Scientist: The target is the bacterial flagellar protein FliJ: MFFKETRREIHKALIRDREENVRFNEMIIESYQKMEKLYRSYPGRAEREKADEYRKMVSQWKSNLASARGRLAQAKREYDEMYRDKQSLPLIQSGIFEET

The starting minibinder is: MSVKEKFEKLLKKLSRSNREQFASLFELALEVLDSKEFKAKEKIKFVDKFIRSLKRFVKETGDDPDIPVIKEMLDILMDKLDELI

The two are predicted to dock like this:
């Protein structure tokens, strides 16, 4: 029995972990947006300044979200390259594809 | 001692890099928990996802000496959530 199935399941778990991280970043952005809207609805300079702070946090977390999406996309590409082989590349002269 | 005061003490124990990163996140969590704009179920879901994400950070970081402090801050959030429900 080989542990190919365990390795594949580890990689699927990595993809799920990356997906959860994307959803966390989305939740944080949505929460900051709700808090910005709430504080902007109140009269007062302090509340407007807090709303402006939350708007800045949204922008910062959008950068984090882009990174999280990039890591997810990378994990999916690696999975596809490893396990989506419908057209086998033969490893004819098996050393020929070695990287330098 | 208030939750804010407990957080302020714990934040001072963190390295500067982790302090900057986690101060805004834990402040947001307190704002969510204190807000009337979130229903009890929404607060529970927020804290659940927040805890799961920080546990992921702890797993990826491994040996960061700040991990016990971060875990203590999470415990305080869970206690505050329990108080509200």
């Amino acid at each position: 029995m080989f542990f190919k199935e365990t390795r594949r399941e580890i990689h699927k778990a990595l993809i799920r972990d990356r997906e959860e991280n994307v959803r966390f970043n989305e939740m944080i952005i949505e929460s900051y947006q709700k808090m910005e809207k709430l504080y902007r609805s109140y009269p007062g300079r302090a509340e407007r300044e807090k709303a402006d702070e939350y708007r800045k946090m949204v922008s910062q977390w959008k950068s984090n979200l882009a990174s999280a999406r990039g890591r997810l996309a990378q994990a999916k590409r690696e999975y596809d390259e490893m396990y989506r082989d419908k057209q086998s590349l033969p490893l004819i002269q098996s050393g020929i594809f070695e990287e330098t | 001692m208030s939750v804010k005061e407990k957080f302020e003490k714990l934040l001072k124990k963190l390295s500067r890099s982790n302090r900057e990163q986690f101060a805004s996140l834990f402040e947001l969590a307190l704002e969510v928990l204190d807000s009337k704009e979130f229903k009890a179920k929404e607060k529970i879901k927020f804290v659940d996802k927040f805890i799961r994400s920080l546990k992921r950070f702890v797993k990826e970081t491994g040996d960061d000496p700040d991990i016990p402090v971060i875990k203590e801050m999470l415990d305080i959030l869970m206690d505050k959530l329990d108080e509200l429900i």

Colleague: All the structures and outcomes we discuss are computed, and none is measured.

Scientist: The binder's Ser53 rests against the target's Phe24. How does Ser53Gln change binding?

Colleague: It boosts predicted binding, so this mutant becomes the working design. Gln53 keeps the Phe24 contact and adds a hydrogen bond to the target's Asn21, probably because its longer side chain reaches a partner that serine cannot.

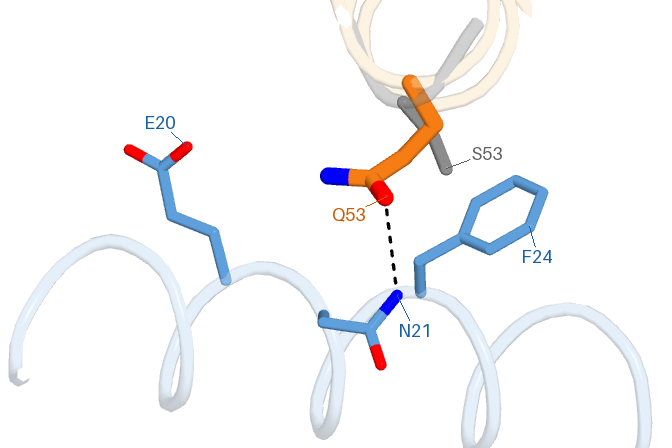
Ser53Gln near the target's Glu20, Asn21 and Phe24, with the old side chain gray, the new one orange and target residues blue. These views use one predicted model apiece and draw its polar contacts as dashes; only those that persist from model to model count as bonds in the text.

Scientist: Glu37, in a binder loop, lies against the target's Leu38. Would you expect Glu37Arg to help?

Colleague: No, it should hinder engagement considerably. Arg37 only grazes Leu38. The binder's Glu27 loses its salt bridge to the target's Lys50, and its Glu31 loses contact with Met35 and a hydrogen bond to Tyr39. The charge reversal may shift this end of the interface.

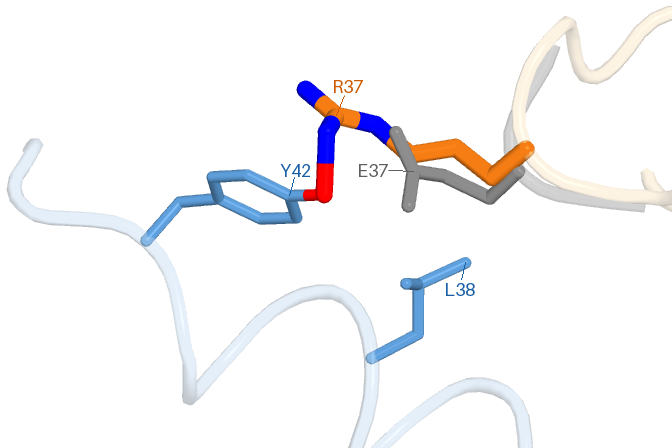
Glu37Arg near the target's Leu38 and Tyr42, with the old binder laid onto the new pose.

Scientist: Lys39, in the same loop, has no lasting target contact. Tell me if Lys39Ser compromises binding.

Colleague: No, predicted binding is about the same. Serine makes no steady contact either, which probably explains the tolerance. The working design keeps lysine.

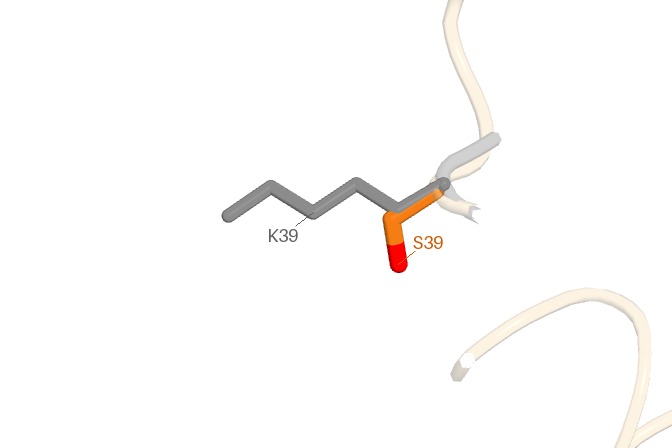
Lys39Ser, with no target residue close enough to draw.

Scientist: Leu28, on the binder's second helix, nestles against the target's Ile28, Ser31 and Tyr32. Before I order Leu28Glu, does it hurt?

Colleague: Yes, predicted binding suffers badly, and no reliable bound arrangement emerges. Burying a charge against this largely nonpolar patch would likely cost water contacts with little in return.

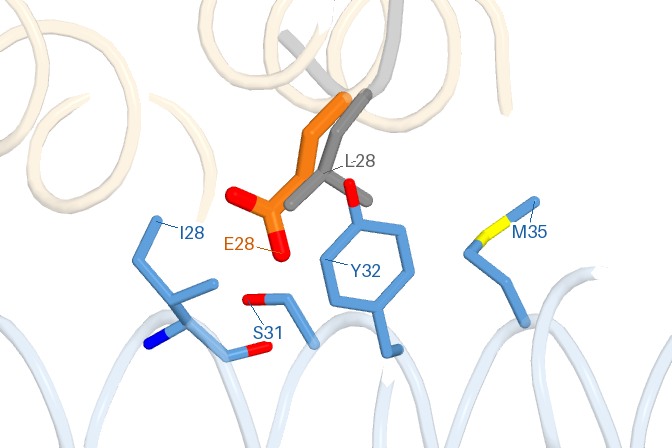
Leu28Glu laid onto the earlier design's pose, near the target's Ile28, Ser31, Tyr32 and Met35.

Scientist: Phe46, on the binder's third helix, covers the target's Met27 and Ile28. Is the Phe46Met mutant a better binder than the working design?

Colleague: No, it is predicted to be far poorer. Met46 holds only Met27, while the binder's Glu31 stops packing against Tyr39 and its Gln53 loses the bond to Asn21. A flexible chain seems a poor substitute for the broad ring.

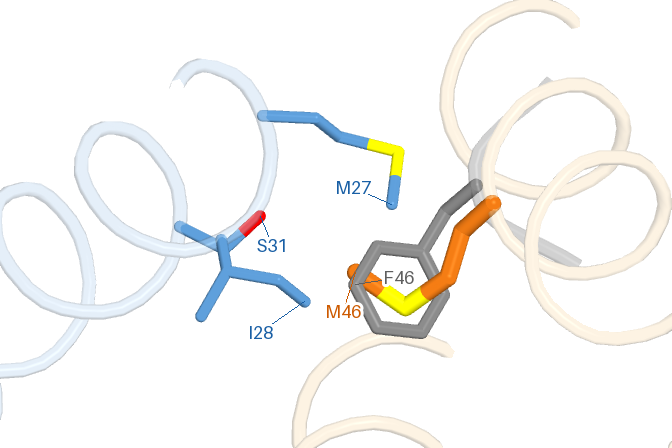
Phe46Met near the target's Met27, Ile28 and Ser31.

Scientist: The binder's Leu25 meets the target's Ile28 and Trp61. Should Leu25Phe go into affinity maturation?

Colleague: No, it severely undermines modelled binding, leaving the docking uncertain. Phenylalanine is hydrophobic too, but may be the wrong size or shape for this space.

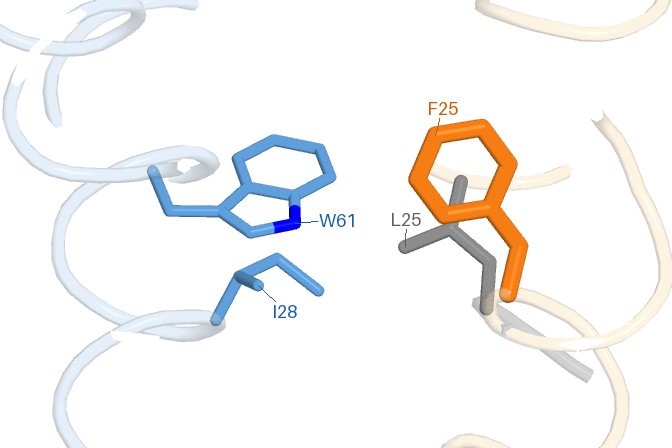
Leu25Phe near the target's Ile28 and Trp61.

Scientist: Back to the binder's Phe46, over Met27 and Ile28. What does Phe46Gln do?

Colleague: It sharply erodes predicted binding, and the complex has no convincing geometry. A polar amide probably cannot replace the ring's hydrophobic packing.

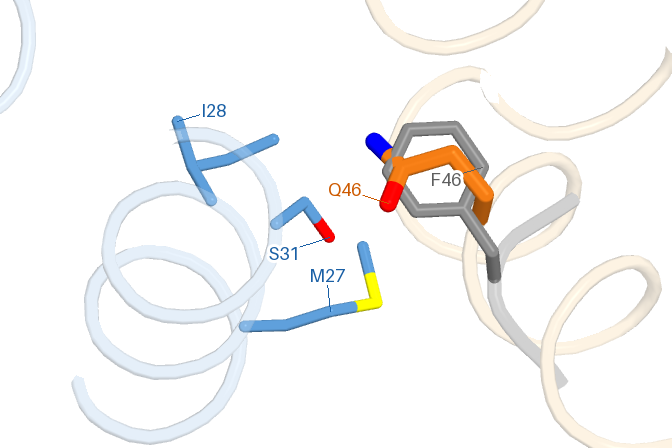
Phe46Gln laid onto the earlier design's pose, near the target's Met27, Ile28 and Ser31.

Scientist: Lys49, on the binder's third helix, leans on the target's Met27. Would you expect Lys49Leu to aid engagement?

Colleague: Yes, it should help, and it joins Gln53 in the working design. Leu49 contacts the target's Glu20, Arg23, Phe24 and Met27, and Gln53 gains a hydrogen bond to Glu20. Leucine likely fits among the nonpolar parts of these side chains, without putting a positive charge near Arg23.

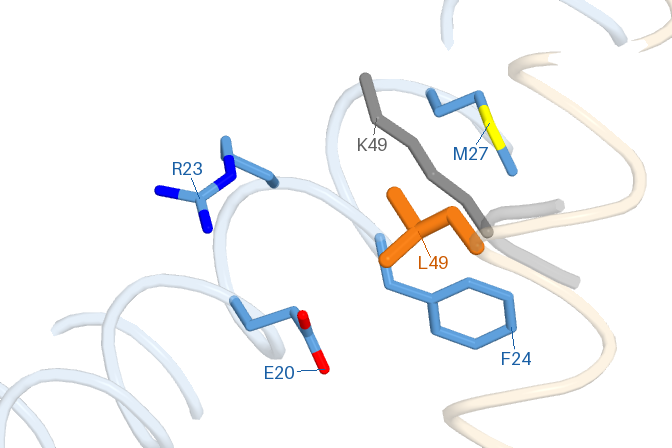
Lys49Leu near the target's Glu20, Arg23, Phe24 and Met27.

Scientist: Val32, on the binder's second helix, just brushes the target's Ser31. Does Val32Leu compromise binding?

Colleague: Yes, in the predictions it does, so valine stays. Leu32 gets no better hold on Ser31. The binder's Phe38 trades Ser31 for Met35, and its Glu31 stops packing against Tyr39. The extra bulk may nudge its neighbors out of place.

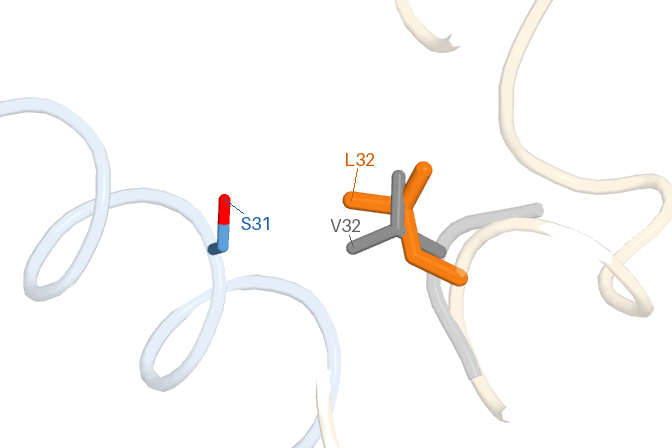
Val32Leu near the target's Ser31.

Scientist: Before I order Phe46Val, replacing the binder's ring on Met27 and Ile28, does it hurt?

Colleague: Yes, computed binding suffers greatly, with no dependable placement on the target. Valine is nonpolar but probably too short to cover both residues, and it is less suited to helices.

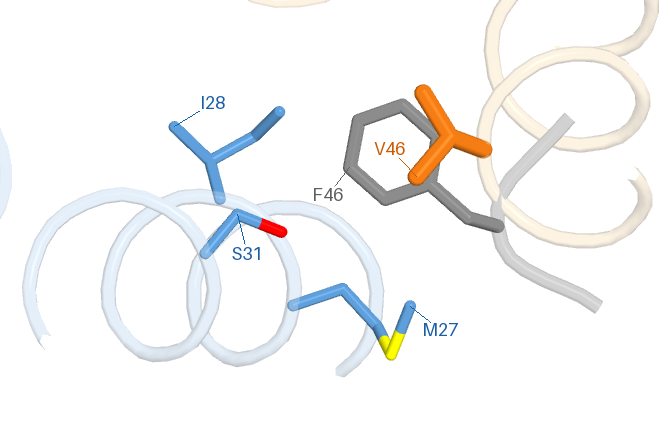
Phe46Val near the target's Met27, Ile28 and Ser31.

Scientist: And the binder's Val32 again, at the edge of Ser31: does Val32Ile bind better than the working design?

Colleague: No, it is a poorer binder by prediction. Ile32 still only skims Ser31. Despite some new packing elsewhere, the binder loses Glu27's salt bridge to Lys50 and Glu31's packing against Tyr39. Both larger replacements disturb that packing, suggesting little spare room here.

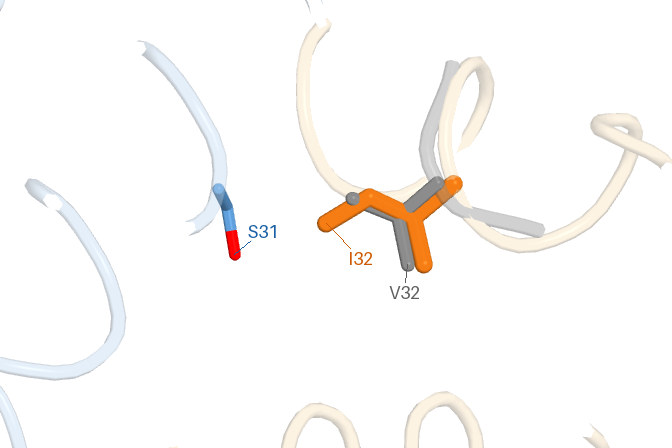
Val32Ile near the target's Ser31.

Scientist: The binder's Phe50 now lightly touches the target's Phe24, Met27 and Ile28. Should Phe50Tyr go into affinity maturation?

Colleague: No, it markedly undermines predicted binding. Tyr50 settles against Phe24 and the binder's Arg52 against Glu20, but Gln53 loses its hydrogen bond to Glu20. The hydroxyl may be awkward in these nonpolar surroundings, though the contacts hardly explain so large a drop.

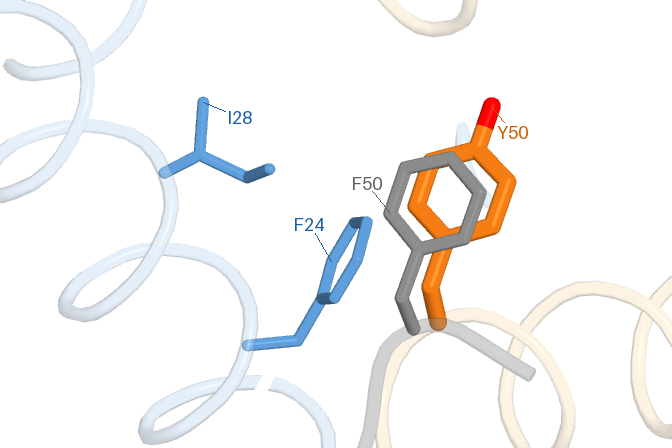
Phe50Tyr near the target's Phe24 and Ile28.

Scientist: How does Leu25Gly change binding, given that the binder's leucine sits against Ile28 and Trp61?

Colleague: It heavily erodes modelled binding. Gly25 loses both contacts and scarcely reaches the target's Tyr32. The binder's Glu27 also loses its salt bridge, and Glu31 its packing against Tyr39. Glycine probably leaves a cavity and loosens the helix. Together with the phenylalanine result, this suggests a site sized for leucine.

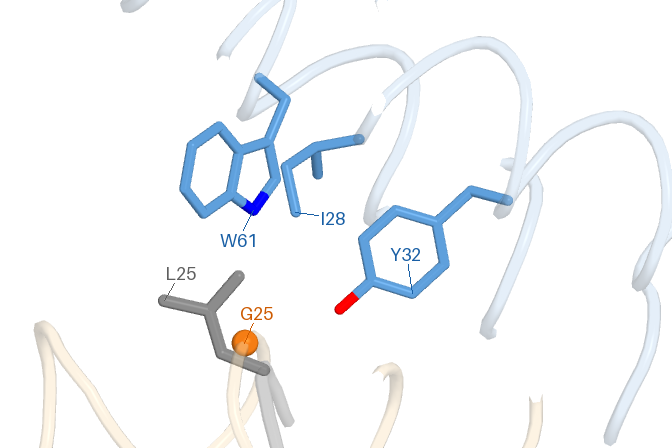
Leu25Gly near the target's Ile28, Tyr32 and Trp61.

Scientist: Leu74, on the binder's fourth helix, makes no regular contact with the target. Would you expect Leu74Gly to help?

Colleague: Yes, it is predicted to help, and the working design takes it on. Gly74 has no steady target contact either, so the contacts don't explain the gain. Glycine usually destabilizes helices, so I would not generalize from this.

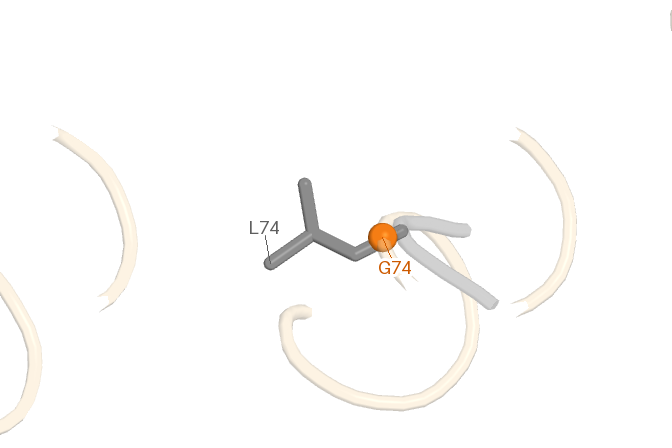
Leu74Gly, with no target residue close enough to draw.

Scientist: Tell me if Phe46Ile compromises binding, in place of the binder's ring against Met27 and Ile28.

Colleague: Yes, predicted binding is severely compromised. Ile46 makes only glancing contact with the target's Ile28 and Ser31. The binder's Lys45 picks up Met27 and its Glu37 gains a backbone hydrogen bond with Lys34, but Leu49 loses Glu20 and Glu31 loses packing against Tyr39. Like the other replacements here, isoleucine seems unable to reproduce the ring's coverage.

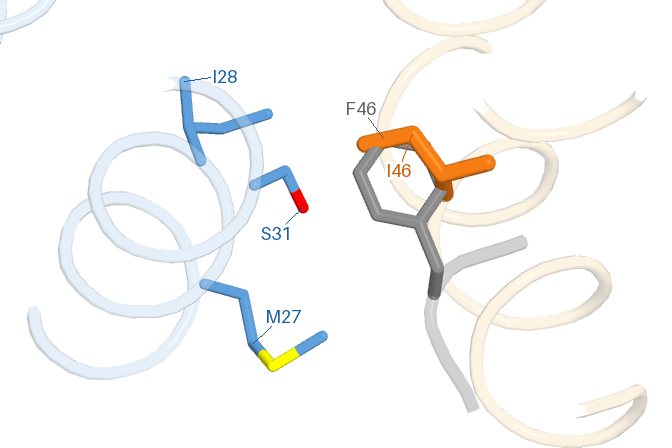
Phe46Ile near the target's Met27, Ile28 and Ser31.

Scientist: The binder's Glu31 lies against the target's Met35, Tyr39 and Tyr54, hydrogen bonding to both tyrosines. Before I order Glu31Asp, does it hurt?

Colleague: No, it is essentially neutral in the predictions. Asp31 keeps the same packing and hydrogen bonds, so the shorter carboxylate apparently still reaches. The working design retains glutamate.

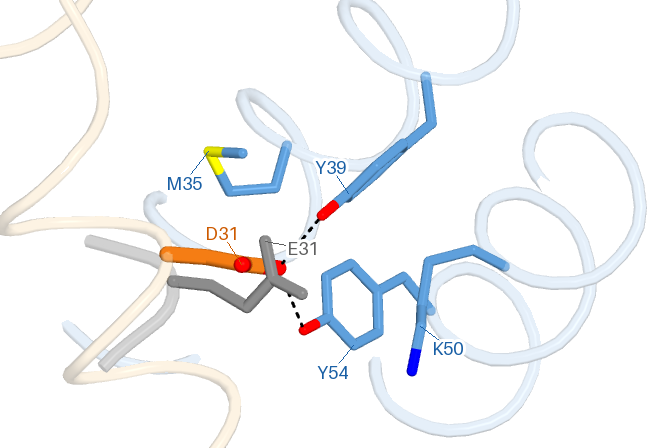
Glu31Asp near the target's Met35, Tyr39, Lys50 and Tyr54.

Scientist: Which design comes out best overall?

Colleague: Lys49Leu + Ser53Gln + Leu74Gly, predicted to bind far better than the start, with a confidently modelled interface. Its sequence is: MSVKEKFEKLLKKLSRSNREQFASLFELALEVLDSKEFKAKEKIKFVDLFIRQLKRFVKETGDDPDIPVIKEMGDILMDKLDELI

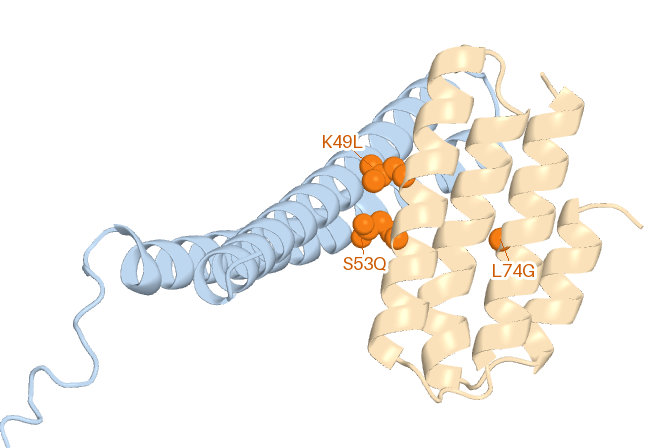
The final complex, with the target pale blue, the binder pale orange and side chains that differ from the start as orange spheres.

Scientist: What does this target want from a binder?

Colleague: The predictions favor closely fitted hydrophobic side chains over the target's Phe24, Met27, Ile28, Tyr32 and Trp61. On the binder, that means leucine at 25, 28 and 49, and phenylalanine at 46, with another at 50 alongside.

Polar contacts flank this patch. At one end, the binder's Gln53 hydrogen bonds to Glu20 and Asn21, while its Arg52 and Arg56 pair with Glu20 and Asp17. At the other, either acidic residue at binder position 31 serves the target's Tyr39 and Tyr54, and the binder's Glu27 and Glu42 pair with Lys50 and Lys34. Those salt bridge positions were not varied, so their importance is uncertain.

In the binder, the predictions argue against losing the ring at 46, a much larger or smaller residue at 25, a negative charge at 28, extra bulk at 32, arginine at 37 and a hydroxyl on the ring at 50.